Q: What surface does the antibody Fv cover on this target, a Rhodococcus protein containing an RNA polymerase sigma factor 70 region 4 type 2 domain?

The target sequence is: MQVDSCRSAVLEAVEALPALERETLALVFYRGMSCDEVAATMKTTVDVVRDRLHVGARTLLAGVGGRL

The starting heavy and light chains are: VH: QVQLVQSGAEVKKPGSSVKVSCKASGGSSSGYATSWVRQAPGQGLEWMGWIVPLLDVENYAQKFQGRVIITADESSNTAYMELNSLKSEDTAVYYCAKGRPRLSLTGGFLFSEPLSIWGQGTMVTVSS VL: DIVLTQTPLSLPVSLGDQASISCRSSQSLLDSNGNNNLHWYLQKPGQSPKLLIYKVSNRFSGVPDRFSGSGSGTDFTLKISRVEAEDLGVYFCSQNLFLFRFTFGAGTKLELK

Backbone model:
């Protein structure tokens, strides 16, 4: 697997994420926020935040074809 | 500061299984990945796989695919590594270690920060 | 997988010496953010590995300034300006360029002559 090929697959998978899942992943893993903080910021519950993280992570993994 | 405490040493026979625990305490580790790394006597470090409990996803090094199961119980802040079909070459110290997964939206690149928190290690001896 | 080759595998020193350890990667460790994802760990006898330097040159908390790292792309170096007794042990380079998949060099044992 070439570095450029792996990076392209990740970019495509991120761009294909639904907006709420993408933002939730970003708040947790780019911004470093806790689930409680994300729930407050997005005006939702911790359970919904966890569901969005789970859906988003599985979508990313499917998009990169298990090359992680 | 987060601390990782692992279960005690084990002596196992070939063909059996071992399950090592790794309990986190002393702070929040929400969102961290827990990796398992082993070290055979006199040898280097070998990464086995990781779990991110918040995401309910795990990944394994190809060498261990099919023999290792990594799980976590968020309610007890404990991760587990189970290694099946043990062989004498599986004799090693098994470490858990934590690093934070990070996402770069500008590059679309996922990366983990380095393994900054390590357990004390669990010696697993496989002998007949 | 990305292979890391450390040299030397054994480095005998006297206290007060300067020490230099090399790590070469089978492919570039540079990511899209401009960081080289190469890290150094020290494992003292009977202890767990400890993070020493991350992303080539950043000293982890509590690491003395006699430790420095340099390099880019595929070639990296750890230097210890004045070896002390507490620095003895095995040094590992490590990479995590792709999505949580770690690999380690074989280690360099820093030991007294």
């Amino acid at each position: 697997m070439q570095v450029d090929s792996c990076r392209s697959a990740v970019l495509e998978a991120v761009e294909a994420l639904p907006a709420l899942e993408r933002e939730t992943l970003a708040l947790v893993f780019y911004r470093g926020m806790s689930c409680d903080e994300v729930a407050a910021t997005m005006k939702t519950t911790v359970d919904v935040v966890r569901d969005r993280l789970h859906v988003g992570a599985r979508t990313l993994l499917a998009g990169v074809g298990g090359r992680l | 500061q987060v601390q990782l405490v692992q279960s005690g040493a084990e002596v196992k026979k070939p063909g059996s299984s071992v399950k090592v625990s790794c309990k986190a305490s002393g702070g929040s580790s929400s969102g961290y990945a827990t990796s398992w790394v082993r070290q055979a006597p006199g040898q280097g470090l070998e990464w086995m796989g990781w779990i991110v409990p918040l995401l309910d996803v795990e990944n394994y090094a190809q060498k261990f695919q099919g023999r290792v199961i990594i799980t976590a119980d968020e309610s007890s802040n404990t991760a587990y590594m189970e290694l099946n079909s043990l062989k004498s070459e599986d004799t090693a110290v098994y470490y858990c270690a934590k690093g934070r997964p990070r996402l770069s939206l500008t590059g679309g690149f996922l990366f983990s920060e380095p393994l900054s928190i390590w357990g004390q290690g669990t010696m697993v001896t496989v002998s007949s | 997988d990305i292979v890391l080759t450390q040299t030397p595998l054994s480095l005998p020193v006297s206290l007060g010496d300067q020490a230099s350890i090399s790590c070469r990667s089978s492919q570039s460790l540079l990511d899209s953010n401009g960081n080289n994802n190469l890290h150094w760990y020290l494992q003292k006898p009977g202890q767990s590995p400890k993070l020493l330097i991350y992303k080539v040159s950043n000293r982890f908390s509590g690491v003395p300034d006699r430790f420095s790292g340099s390099g880019s792309g595929t070639d990296f170096t750890l230097k210890i300006s004045r070896v002390e007794a507490e620095d003895l042990g095995v040094y590992f380079c490590s990479q995590n360029l792709f999505l949580f998949r770690f690999t380690f060099g074989a280690g360099t044992k820093l030991e007294l002559k």

A: It covers a largely hydrophobic, helical surface. Heavy-chain CDR-H2 lies against the target's C35, L53, H54, A57 and L61, CDR-H3 against L25 to Y30, and the light chain against V3, C6 and R7. Binder residues carry H: or L: and are numbered sequentially along each chain; unprefixed residues are the target's. All structures and outcomes here are computed predictions, unverified by measurement. Each candidate is built on and compared with the reference, the best design so far.

Q: What does H:G108F, in CDR-H3, do?

A: Predicted affinity increases, and this candidate becomes the reference. Glycine only grazes V10, L11 and V14, whereas phenylalanine rests against L11, probably burying greasy surface that glycine cannot cover. Elsewhere, H:W50 meets L61, H:V57 meets A57, and the H:D56 backbone hydrogen-bonds to H54.

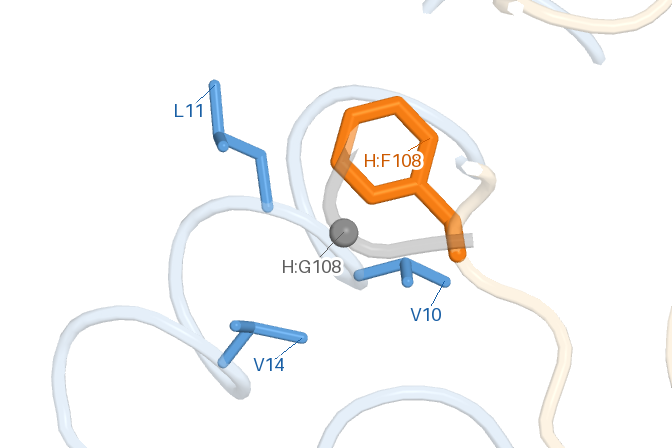
H:G108F is shown beside V10, L11 and V14, with the old side chain gray, the new one orange and target residues blue. Each close-up shows one of several predicted models, with close polar atoms joined by dashes; the discussion ignores those that don't recur across predictions.

Q: And H:L105V, in the same loop?

A: Computed binding is essentially unchanged, so the reference stays. The leucine has no consistent partner in the reference, while valine touches Y30 and H:F109 reaches L60. These added contacts bring no evident benefit.

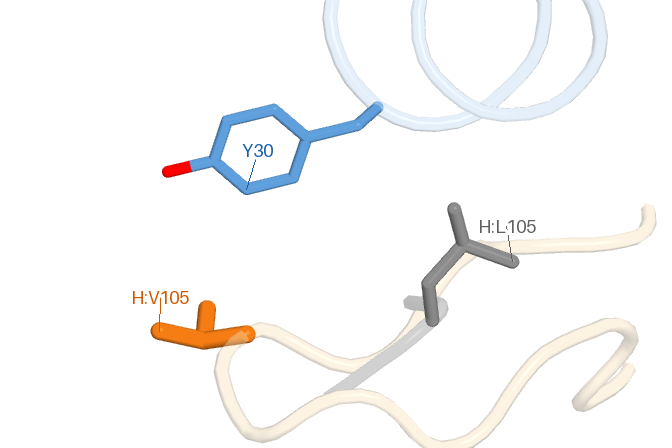
H:L105V is shown near Y30, with the old binder overlaid on the new pose.

Q: How does H:L55D fare in CDR-H2?

A: It ranks far lower and is dropped. Leucine lies against F29, L53 and A57, with a backbone hydrogen bond to H54. The aspartate candidate has no reliable pose, so its contacts are unknown, but burying a charge among those nonpolar residues would plausibly be costly.

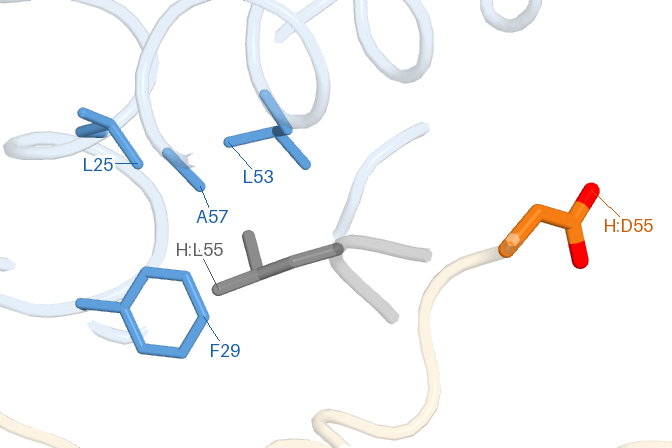
H:L55D is shown with L25, F29, L53 and A57, the variant overlaid on the earlier pose.

Q: What about an uncharged residue there, H:L55Q?

A: This too is computed to be strongly unfavorable, and leucine stays. Again the pose is too uncertain to read. Charge alone seems not to be the problem: a polar amide may also lack partners in the nonpolar patch that leucine occupies.

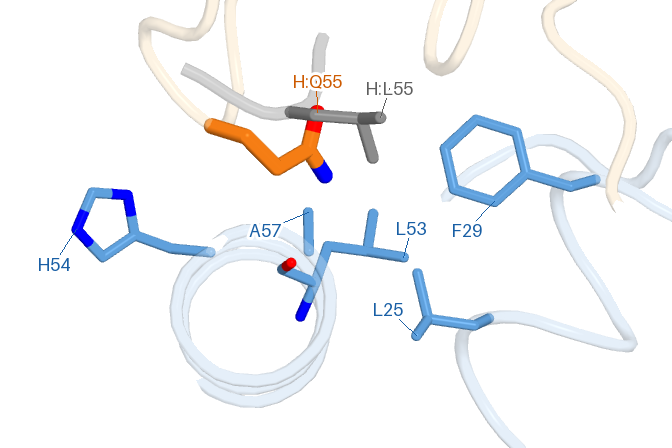
H:L55Q is shown with L25, F29, L53, H54 and A57.

Q: What happens with H:G31S, H:L55A and L:L99Y together?

A: Computed binding goes up, and all three enter the reference. In CDR-H1, serine has no lasting contact where glycine brushed F29. Alanine gives up F29 and A57 but keeps L53 and the backbone bond to H54. In CDR-L3, tyrosine trades leucine's contact with L61 for C6 and L68.

Meanwhile H:V52 meets F29, and backbone hydrogen bonds form from H:L54 to R50 and from H:L103 to F29. A smaller residue at H:55 may let CDR-H2 settle closer, though this candidate cannot apportion the credit.

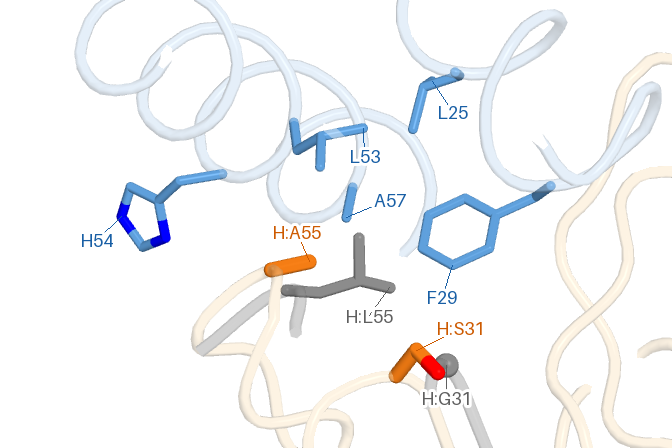
H:L55A and H:G31S are shown with L25, F29, L53, H54 and A57.

Q: How about H:L54A, H:L105H and L:Y99Q?

A: Predicted affinity decreases, and none is kept. H:L54 nestles against C35, R50 and L53, but alanine hardly reaches the target and loses the backbone bond to R50. Histidine only skims Y30, which leucine contacts in this reference. Glutamine leaves C6 and L68 for glancing contact with G65 to R67. The pose moves, and contacts with H54, L25 and R22 disappear. Thinner hydrophobic packing is a likely cause, but no single mutation can be blamed.

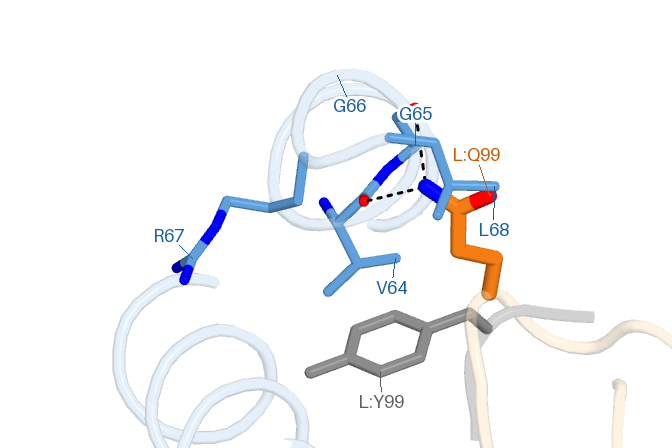
L:Y99Q is shown along V64 to L68, with the old binder overlaid on the new pose.

Q: What is the effect of L:F100E, in CDR-L3?

A: The candidate ranks lower and is set aside. Phenylalanine covers L61 and V64, while glutamate just grazes V64 and G65, presumably because a carboxylate suits this oily patch poorly. L:Y99 takes over L61 and V64, yet H:L103 loses its packing and backbone bond with F29, and H:F108 leaves R22.

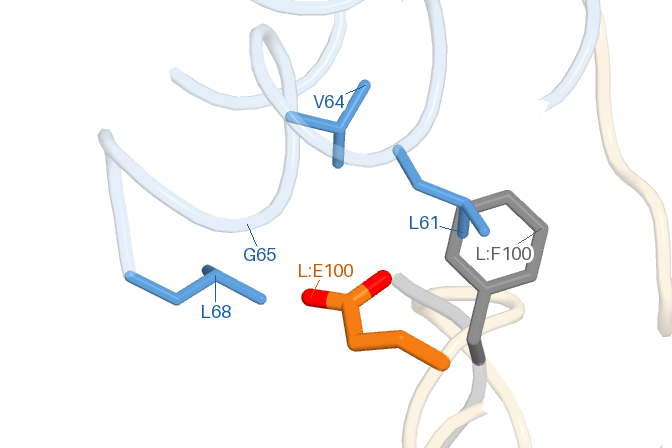
L:F100E is shown with L61, V64, G65 and L68, with the old binder overlaid on the new pose.

Q: And the combination of H:L105Y, H:G107P and L:F100V?

A: It ranks about level with the reference, which stands. Tyrosine loses the Y30 contact, and proline loses glycine's faint touch on V10, L11 and V14. Valine retains L61 and V64 and adds L68, suggesting that a smaller hydrophobe can serve here. As the pose shifts, H:S31 gains F29 and L:L97 gains C6, while H:D56, H:V57 and H:P101 lose packing. Gains and losses may cancel.

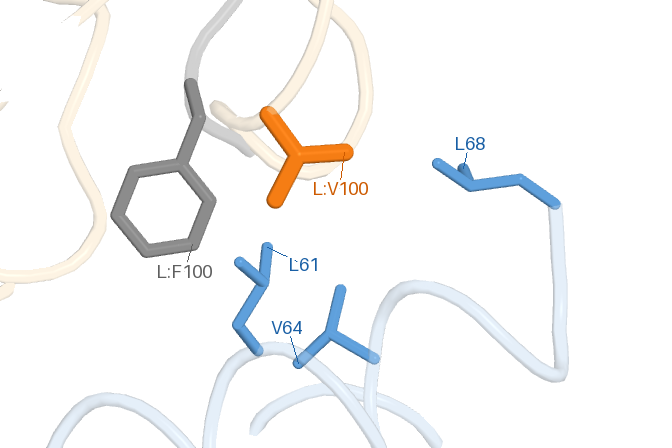
L:F100V is shown with L61, V64 and L68.

Q: What comes of H:D56G, in CDR-H2?

A: Computed binding goes down sharply, so aspartate stays. Glycine keeps the backbone bond to H54 but has no side chain to lay against it, and H:L54 loses its backbone bond to R50. Glycine's flexibility may also loosen the loop, which could help explain so large a drop.

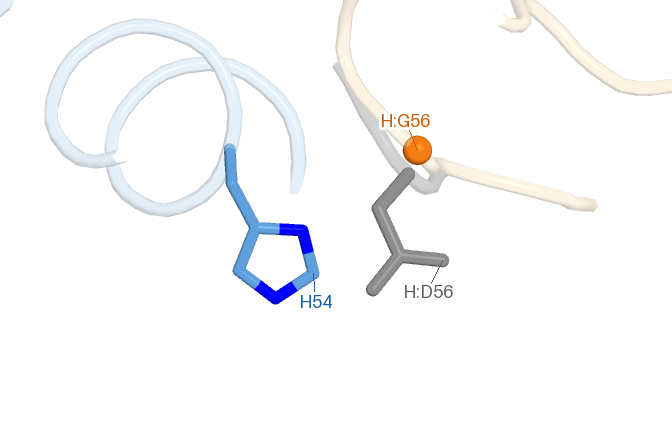
H:D56G is shown beside H54.

Q: How does L:F100H compare?

A: It is computed to be unfavorable and is not carried forward. Histidine touches L68 instead of L61 and V64. The H:L103 backbone bond to F29 goes, as do the contacts of H:D56 with H54 and H:F108 with R22. Taken with glutamate and valine, this suggests that hydrophobicity matters more here than having a ring.

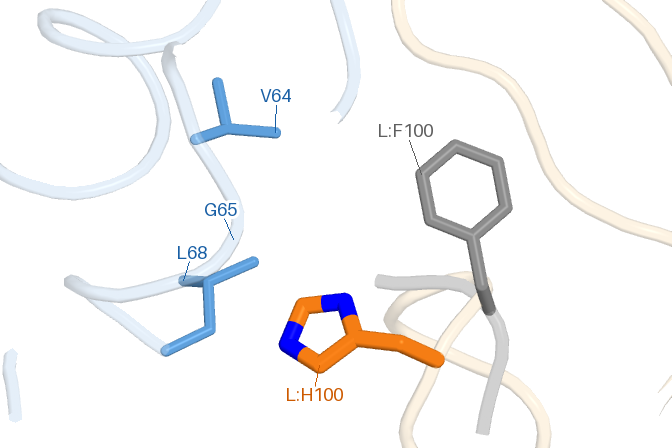
L:F100H is shown with V64, G65 and L68, with the old binder overlaid on the new pose.

Q: What does H:L103F do in CDR-H3?

A: Predicted affinity increases greatly, making this the new reference. Phenylalanine keeps leucine's contacts with L25, A26, F29 and Y30 and its backbone bond to F29, while extending to V14 and R22. The larger ring probably fills this hollow more completely. H:F108 moves from V14 and R22 to V10, H:F111 gains A57 and L60, and H:V52 lets go of F29.

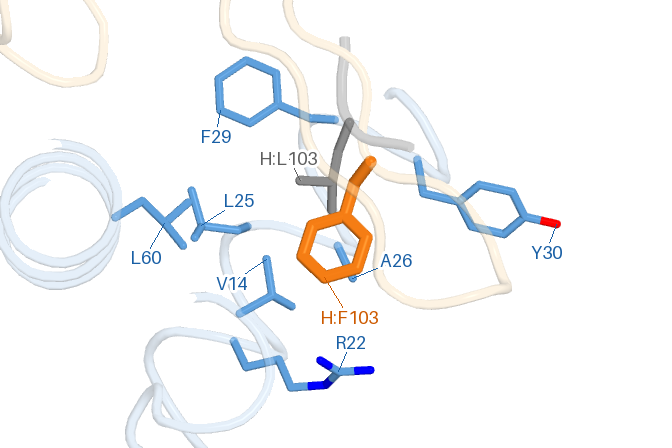
H:L103F is shown among V14, R22, L25, A26, F29, Y30 and L60.

Q: And H:S31R, in CDR-H1?

A: That ranks much lower, and serine remains. Serine scarcely meets F29, whereas arginine leans on it and hydrogen-bonds to the V28 backbone. However, the pose shifts. Although H:V52 gains F29 and H:F109 gains A57, the backbone bonds from H:F103 to F29 and H:P53 to R50 break, and H:D56 stops packing against H54. The long side chain seems to win its contacts by displacing more useful ones.

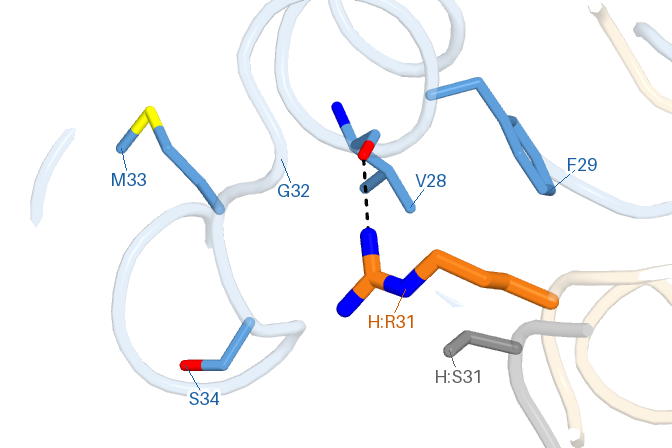
H:S31R is shown with V28, F29, G32, M33 and S34.

Q: What if H:S31R comes with H:A55L and H:F103L?

A: Predicted affinity decreases steeply, and the reference holds. Arginine bonds to the backbones of V28 and M33 and touches G32. Leucine at H:55 regains F29 and A57, but leucine at H:103 retains only its packing on F29 and Y30. In the altered pose, H:P53 loses its bond to R50, and H:L54 leaves C35 and R50. Arginine is costly alone and H:F103L undoes a large gain, so the share of H:A55L is unclear here.

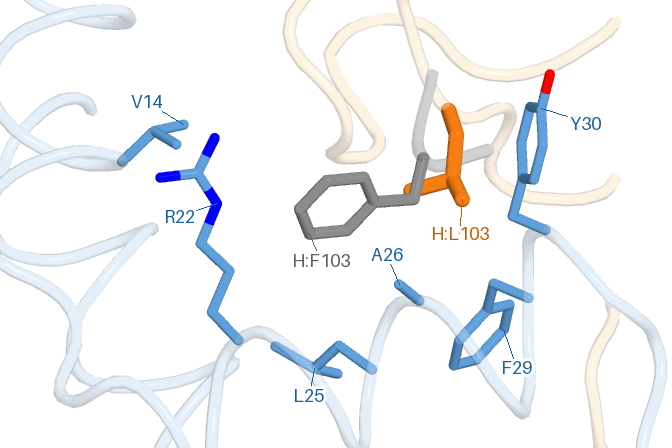
H:F103L is shown with V14, R22, L25, A26, F29 and Y30.

Q: How does L:S32L fare in CDR-L1?

A: Computed binding goes down a long way, and the mutation is discarded. Serine lightly brushes R7 and L11, and leucine sits against L11. Across the interface, though, H:P53 and H:L54 lose their backbone bonds to R50, and H:L54 no longer packs against it. The local contacts do not explain the drop; the added bulk may disturb how the Fv sits.

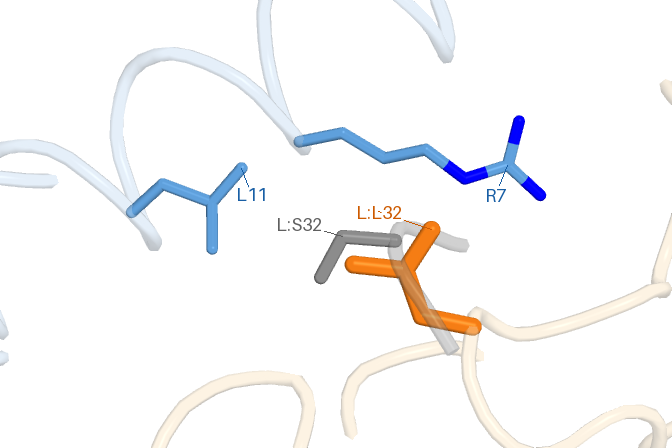
L:S32L is shown with R7 and L11.

Q: What about H:A55L alone?

A: It is computed to be strongly unfavorable, so alanine stays. Leucine adds F29 and A57 to the existing contacts with L53 and H54. But the pose moves, H:P53 and H:L54 lose their backbone bonds to R50, and H:V57 leaves A57. With aspartate and glutamine also faring badly earlier, the site appears to prefer a small nonpolar residue, at least alongside H:F103.

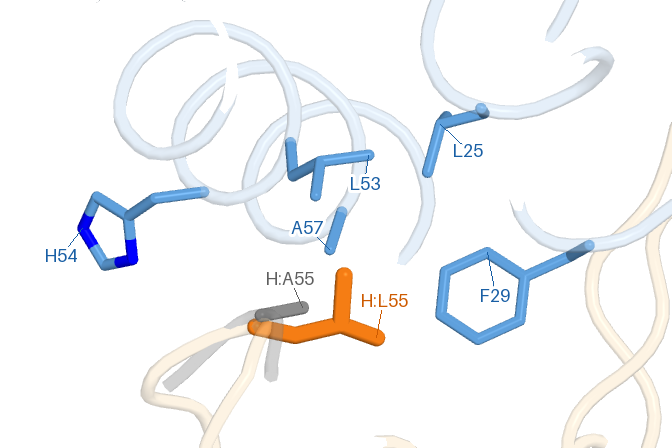
H:A55L is shown with L25, F29, L53, H54 and A57.

Q: Which design is best overall?

A: The one carrying H:G31S, H:L55A, H:L103F, H:G108F and L:L99Y. It ranks far higher than the start, and its interface is predicted with confidence.

Its sequences are: VH: QVQLVQSGAEVKKPGSSVKVSCKASGGSSSSYATSWVRQAPGQGLEWMGWIVPLADVENYAQKFQGRVIITADESSNTAYMELNSLKSEDTAVYYCAKGRPRFSLTGFFLFSEPLSIWGQGTMVTVSS VL: DIVLTQTPLSLPVSLGDQASISCRSSQSLLDSNGNNNLHWYLQKPGQSPKLLIYKVSNRFSGVPDRFSGSGSGTDFTLKISRVEAEDLGVYFCSQNLFYFRFTFGAGTKLELK

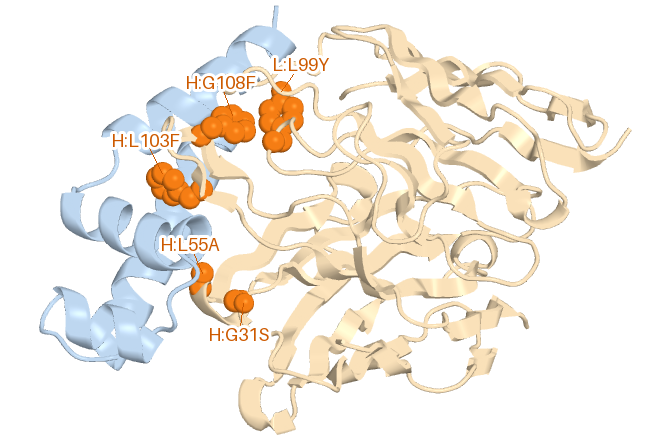
The whole final complex is shown with the target pale blue, the binder pale orange and side chains that differ from the start as orange spheres.

Q: What does this target want from a binder?

A: The predictions favor large hydrophobic side chains in CDR-H3: phenylalanine at H:103 between V14 and Y30, with its backbone bonded to F29, and at H:108 by V10. H:F109 and H:F111 extend that cover to L60. L:100 suits a hydrophobe against L61 and V64, while H:105 appears fairly tolerant.

In CDR-H2, they favor alanine at H:55 and aspartate at H:56, with H:L54 against C35 and L53 and the loop's backbone bonded to R50 and H54. Salt bridges from H:E58 to R58 and from framework H:E74 to R50 flank the loop, though no candidate tests them.

They disfavor polar or charged side chains at H:55 and L:100, glycine at H:56, and extra bulk at H:31, H:55 or L:32. A new local contact tends to be a poor trade when the backbone bonds to R50 or F29 are lost with it.